Mutating a minibinder against an octopus inositol-phosphate phosphatase

The surface this binder covers on inositol-phosphate phosphatase from Octopus vulgaris consists of an exposed beta strand, the loops and strands around it, and parts of two nearby helices. The 79-residue minibinder starts with its fifth strand paired to that target strand and its first helix lying alongside. All structures and binding changes described here come from computer prediction rather than lab measurement.

Target sequence: MFRGGSPLVIVYTIIQEKLYSAKKGQGAYCNSEEISVSGQTELKKALVFSEFGSHRDPKKLEIKFGNMYNIIMKSHGIRAQGSAALDLCGVACGQADAFVEYGIHVWDIAAGILIATEAGATVMDPNNGGKLDMMNRRILCASSRSLAHQLRSQIKSQEFIPD

Starting binder: MKKVRKVRFKDGTLTIEVEPGKSDVTYDAKKPDPKKNRMAKRLKKAIDEYLADVDEEPDVVAVLDPAGTLTIIVEPIEN

A model of the two together, with the target as the first chain:
Amino acid sequence: MFRGGSPLVIVYTIIQEKLYSAKKGQGAYCNSEEISVSGQTELKKALVFSEFGSHRDPKKLEIKFGNMYNIIMKSHGIRAQGSAALDLCGVACGQADAFVEYGIHVWDIAAGILIATEAGATVMDPNNGGKLDMMNRRILCASSRSLAHQLRSQIKSQEFIPD
Amino acid sequence: MKKVRKVRFKDGTLTIEVEPGKSDVTYDAKKPDPKKNRMAKRLKKAIDEYLADVDEEPDVVAVLDPAGTLTIIVEPIEN
């Protein structure tokens, strides 16, 4: 995705008029103030972002809602903000403790990933816990590595055609 | 060094134009939408500050989602 040097990434929320930004190695900011993740380490206390998405394959939806059910039963709750970019920024600024979704696209998450990791988040492949490939249509982002692994243990894997 | 000169919405897509030497298109103050004008000013400021620290031509990608969240990536093109 990033071809050379250190890129600038921005997520701007038109309604709230918040400008989230990051550069690799320089931290993450919202309206020029440095932001950081919540640091939450316990899934049972965690607020988790996840989105319903726009796909309508019944088999994939069944898995997605099953994952949401498991998360609700083991956490403080789920919220959907309507945008993966917003969800990643929300984890970055401590508004929520984690974000997980299947069916997203690279253009929805590329900037948010850097903002979240520069704020201290753990980002991983929800299927295997390894390095995220932004093209594979899935993401797990959490305020701590411990929380990331706990959240992943509640997720049934699925696959989408990569971007 | 190139600078962002114009931020424009068209058909649900934000376009950021980087053209050296053009100064009259930056915010289109005649448009009736003050939120978009504030957004354009803030984005231009942030991007110009970034570009002041790099000597390379920028490549800019922007995507607007239906929830009203604008994502921008600005990266220098390696020589």

Each mutant is built on and compared with the template, meaning the best design so far. Mutations are always in the binder.

1. As a variant of the starting design, Val63Lys/Thr69Val is predicted to be a stronger binder. On strand 4, Lys63 keeps valine's contact with target Trp107 and adds a salt bridge to target Asp108. On strand 5, Val69 touches target Leu86, as threonine did, and also target Ser83. Lysine suits a spot between an aromatic ring and an acid, and valine suits a leucine neighbor, but either could be responsible. This becomes the template.

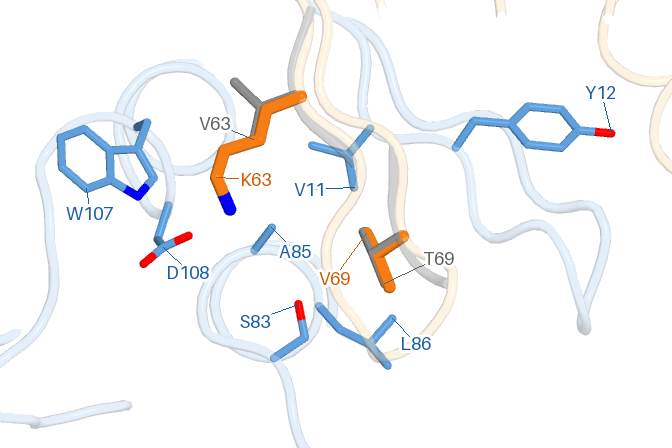
Val63Lys/Thr69Val near target Ser83, Leu86, Trp107 and Asp108, with old side chains in gray, new ones in orange and target residues in blue. Dashes in these pictures mark polar contacts in a single prediction; a bond that most other predictions lack is treated as absent in the text.

2. The Ile72Asn substitution sharply reduces predicted affinity. Ile72, in the middle of strand 5, makes a backbone hydrogen bond with target Ile10, whereas the mutant cannot be placed reliably on the target at all. Asparagine is polar and a poor strand former, so it may undermine the pairing. Ile72 stays.

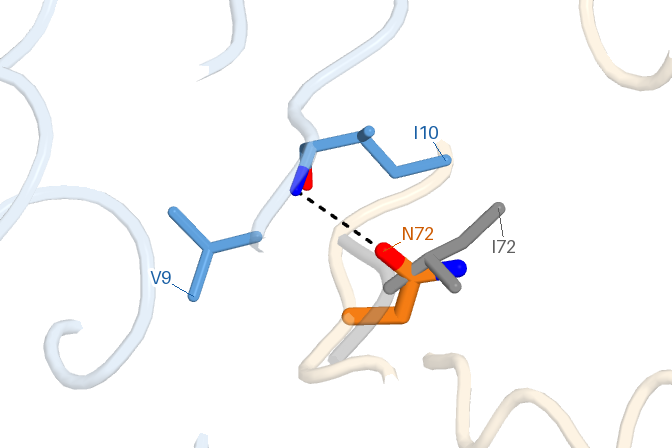
Ile72Asn beside target Val9 and Ile10.

3. Glu57Asp/Thr71Ser likely leaves complex formation unaffected. Loop position 57 has no lasting target contact with either acid. On strand 5, serine and threonine both just graze target Ile10, Val11, Ala85, Trp107 and Ala111. The Lys63 salt bridge to target Asp108 disappears, which suggests it is dispensable. The template is unchanged.

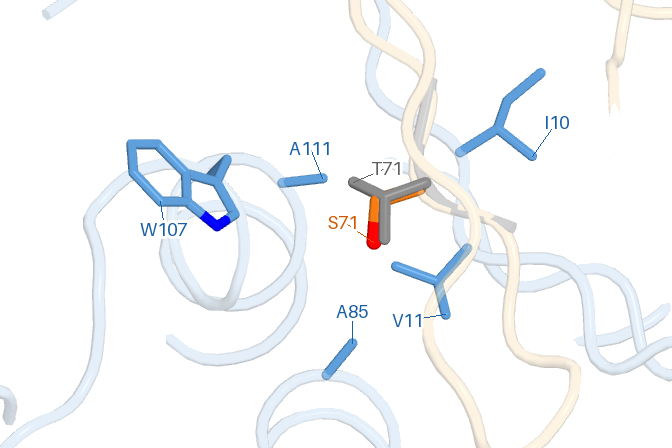
Thr71Ser among target Ile10, Val11, Ala85, Trp107 and Ala111.

4. Swapping in Asp65Asn/Glu75Phe is expected to leave an equally good binder. Asn65 on strand 4 preserves the hydrogen bond to target Ser83, so that bond apparently needs no charge. Phe75 on strand 5 still meets target Pro7 but gives up glutamate's contact and salt bridge with target Arg3. Neither mutation is kept.

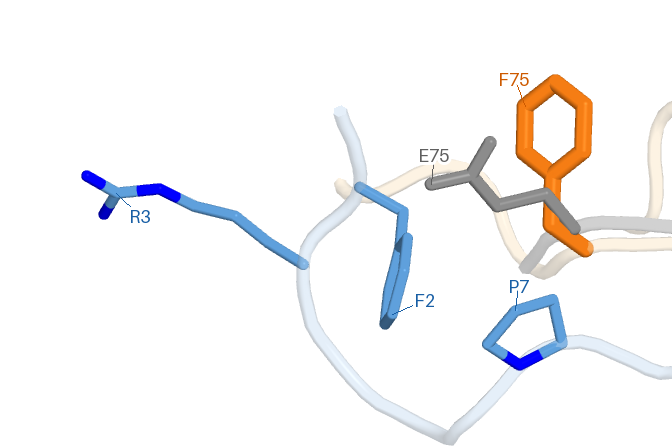
Glu75Phe near target Phe2, Arg3 and Pro7.

5. Adding Lys63Phe/Val74Phe should make predicted binding weaker. Phe63 still rests against target Trp107 but cannot form a salt bridge with target Asp108. Phe74 on strand 5 retains valine's backbone bond and packing with target Leu8. Elsewhere, binder Arg42 loses target Leu19 and Asn31, and binder Glu75 loses packing with target Arg3, while binder Pro76 gains target Ser6 and Pro7. The two rings may shift the binder's seating, though their effects cannot be separated. The template stands.

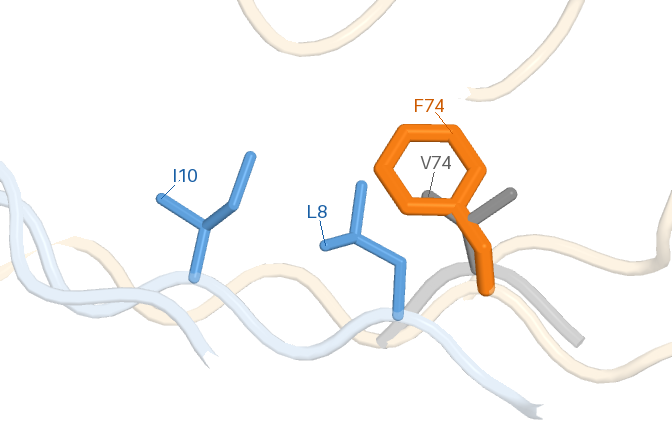
Val74Phe beside target Leu8 and Ile10.

6. With Thr71His/Val74Asn, the binder's modelled hold loosens drastically. No trustworthy complex emerges, so the new contacts are unknown. Histidine may be too large for the space threonine occupied near target Ala85 and Trp107, or asparagine may be a poor substitute for valine against the nonpolar target Leu8. Both are dropped.

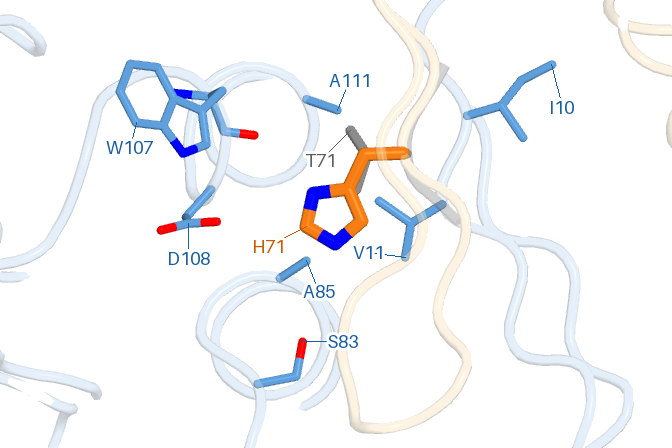
Thr71His surrounded by target Ile10, Val11, Ala85, Trp107 and Ala111.

7. As a variant of the template, Ser23Ala is predicted to be a much stronger binder. Position 23 lies on strand 3, and neither residue there makes consistent contact with the target. However, binder Phe9 and Lys36 both gain contact with target Ile14. Meanwhile binder Leu43 loses target Tyr12, binder Ile73 loses target Ala110, and the Lys63 salt bridge goes. The effect is presumably indirect, perhaps a change in the binder's internal packing once the hydroxyl is removed. This is the new template.

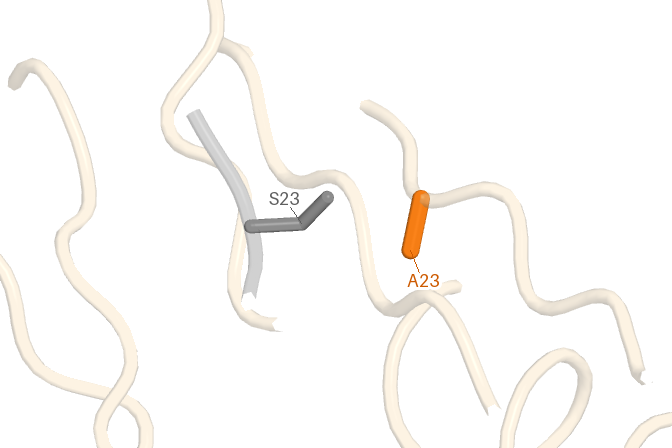
Ser23Ala, with the old binder overlaid on the new pose and no target residue near enough to draw.

8. The Phe9Leu substitution greatly reduces predicted affinity. Phe9 on strand 1 lies against target Ile14, which leucine only brushes. Binder Lys36 also loses that isoleucine, although binder Leu43 regains target Tyr12. Being hydrophobic seems insufficient here, and the ring's reach or shape probably matters. Phe9 is retained.

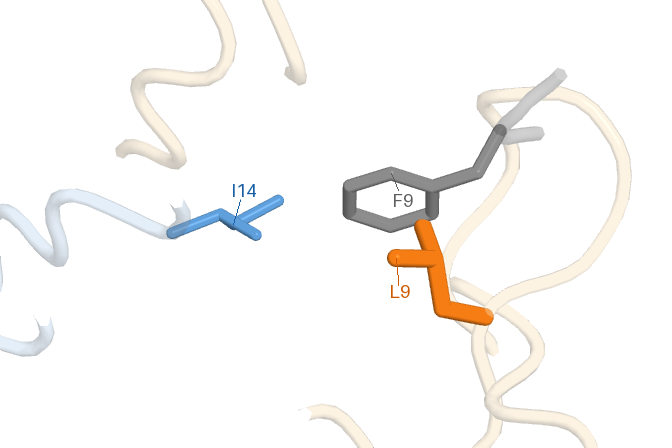
Phe9Leu next to target Ile14, with the old binder overlaid on the new pose.

9. Glu75Lys likely has no real effect on complex formation. Lysine keeps the contact with target Pro7 but loses glutamate's packing and hydrogen bond with target Arg3. Among other shifts, binder Arg42 gains a salt bridge to target Glu17. Since even charge reversal is tolerated, the Arg3 interaction probably contributes little. The template keeps Glu75.

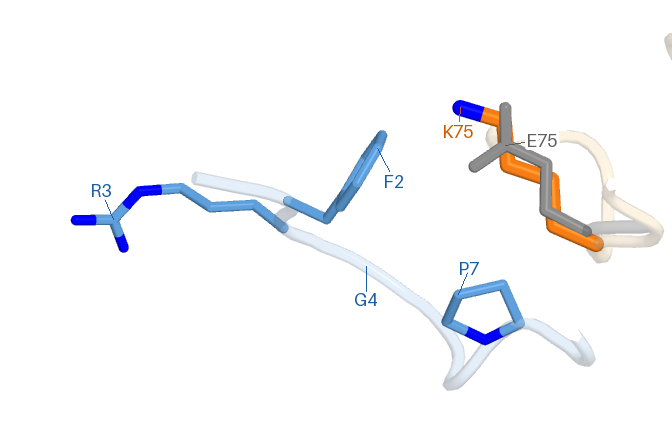
Glu75Lys near target Phe2, Arg3, Gly4 and Pro7.

10. Swapping in Ile47Thr/Lys63Tyr is expected to leave a far weaker binder. Helix position 47 only skims target Leu8 and Ile10 before and after, and Tyr63 meets target Trp107 as lysine did. The losses come elsewhere: binder Phe9 and Lys36 leave target Ile14, and binder Tyr50 stops packing against target Ser6. Threonine, being more polar, could unsettle the helix, or the ring could fit poorly at 63. Neither is carried forward.

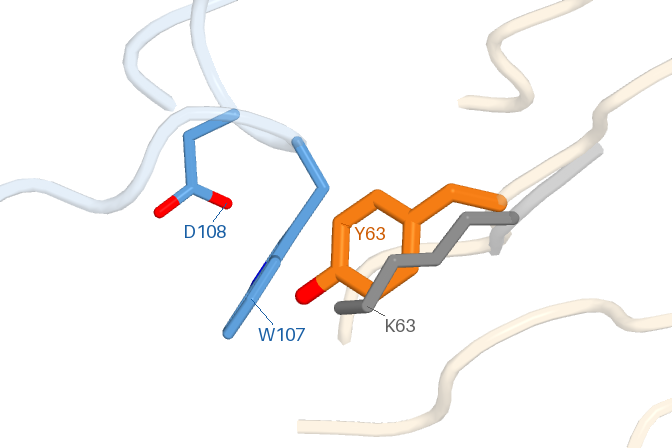
Lys63Tyr beside target Trp107 and Asp108.

11. Adding Met39Ala should make predicted binding no different. This helix methionine touches target Tyr12 and Ile14, while the short alanine reaches only Tyr12. Binder Leu43 picks up that tyrosine, which may offset this and the contacts lost with target Leu86 and Ala111. Met39 remains.

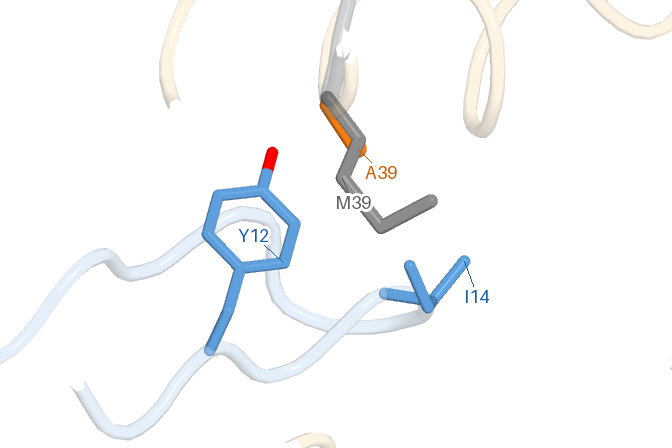
Met39Ala facing target Tyr12 and Ile14.

12. With Asp33Ser/Pro34Lys, the modelled hold on the target is essentially unchanged. These positions sit where a loop enters the helix, and neither engages the target consistently before or after. Binder Lys36 loses target Ile14 at no evident cost, so that contact looks secondary. The template stays as it is.

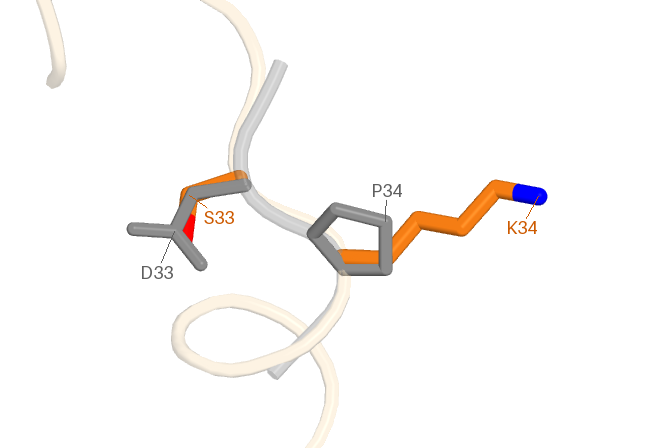
Asp33Ser/Pro34Lys, with no target residue close enough to show.

13. As a variant of the template, Ile72Tyr/Pro76Tyr is predicted to be a weaker binder. Tyr72 keeps the backbone bond to target Ile10 and adds packing against it. At the end of strand 5, Tyr76 replaces proline's contact with target Gly5 by a backbone hydrogen bond. Binder Lys36 and Ile73 lose target Ile14 and Ala111 respectively, but equivalent mutants lose those too, so the contacts do not explain the decline. The pair is discarded.

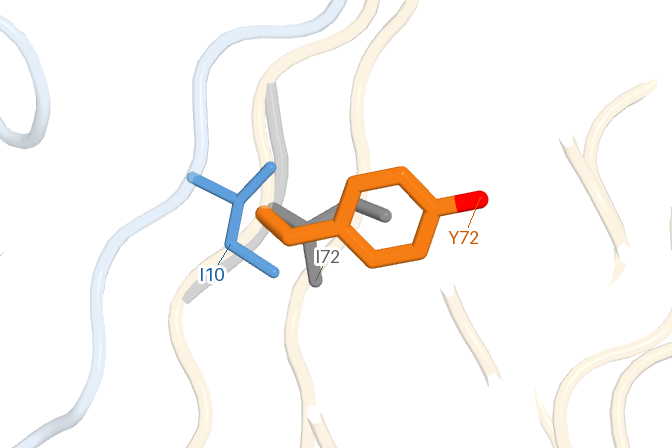
Ile72Tyr beside target Ile10.

14. The Val69Ala/Glu75Asp substitutions are about neutral with respect to predicted affinity. Alanine still reaches target Leu86, suggesting that a small nonpolar group suffices. The shorter Asp75 keeps target Pro7 but loses glutamate's contacts with target Arg3. Neither enters the template.

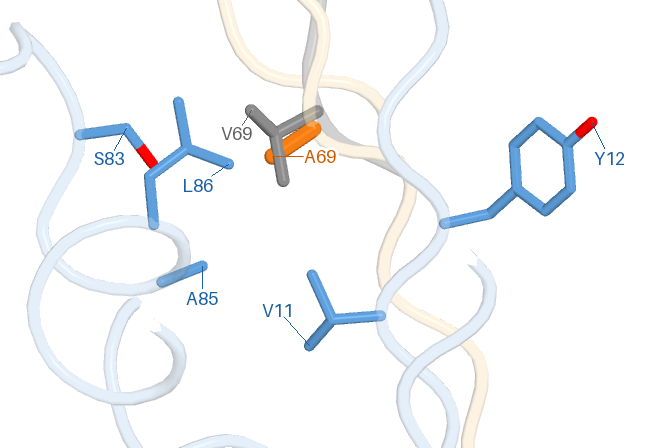
Val69Ala near target Val11, Tyr12, Ser83, Ala85 and Leu86.

15. Pro76Leu likely leaves complex formation much as it was. Proline sits against target Gly5, whereas leucine finds no stable partner, and binder Tyr50 loses its packing with target Ser6. This edge of the interface seems forgiving. The template is retained.

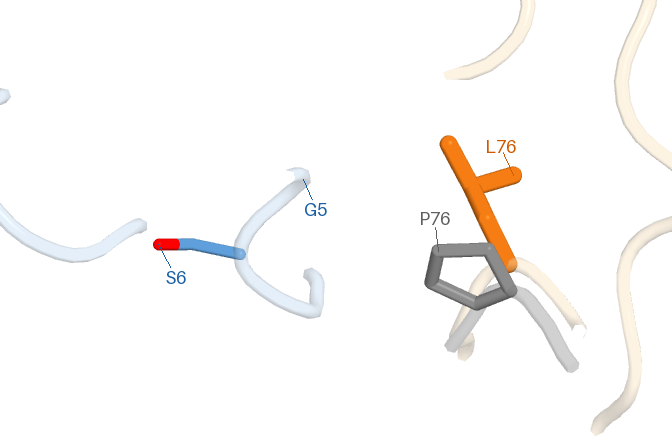
Pro76Leu near target Gly5 and Ser6.

The best design overall is mutant 7, carrying Ser23Ala/Val63Lys/Thr69Val. Its interface is modelled with confidence, and it is predicted to bind far better than the starting design.

Final binder: MKKVRKVRFKDGTLTIEVEPGKADVTYDAKKPDPKKNRMAKRLKKAIDEYLADVDEEPDVVAKLDPAGVLTIIVEPIEN

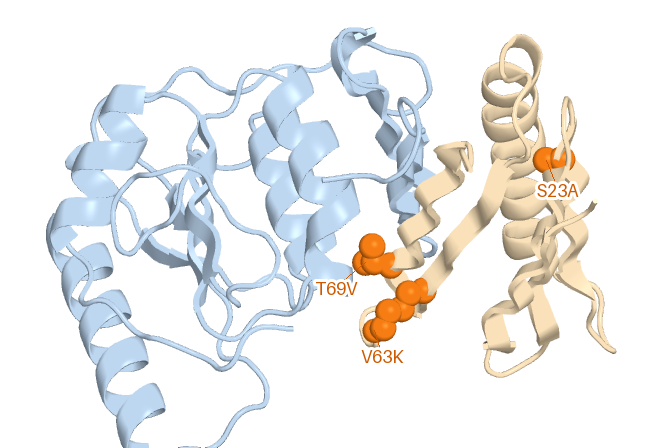
The whole final complex, with the target in pale blue, the binder in pale orange and side chains that differ from the start as orange spheres.

For this target, the predictions favor an intact strand pairing, with binder Gly68, Leu70, Ile72 and Val74 making backbone bonds to target Ile14, Tyr12, Ile10 and Leu8. Branched nonpolar side chains fare best at binder positions 72 and 74, and small ones at 71. The helix completes the interface, with binder Arg38 and Arg42 at target Glu17, Leu43 at target Ile10 and Tyr50 at target Ser6 to Leu8, though these are never mutated.

The clearest single-residue preferences in the binder are Phe9 against target Ile14, Ile72 in the paired strand and Ala23 away from the interface. Lys63 by target Trp107 and Val69 by target Leu86 are favored as a pair, while binder positions 39 and 75 are permissive. The predictions argue against asparagine at 72 and leucine at 9. More tentatively, because they appear only in double mutants, they also disfavor rings at 63, 71, 72 or 74 and polar replacements at 47 or 74.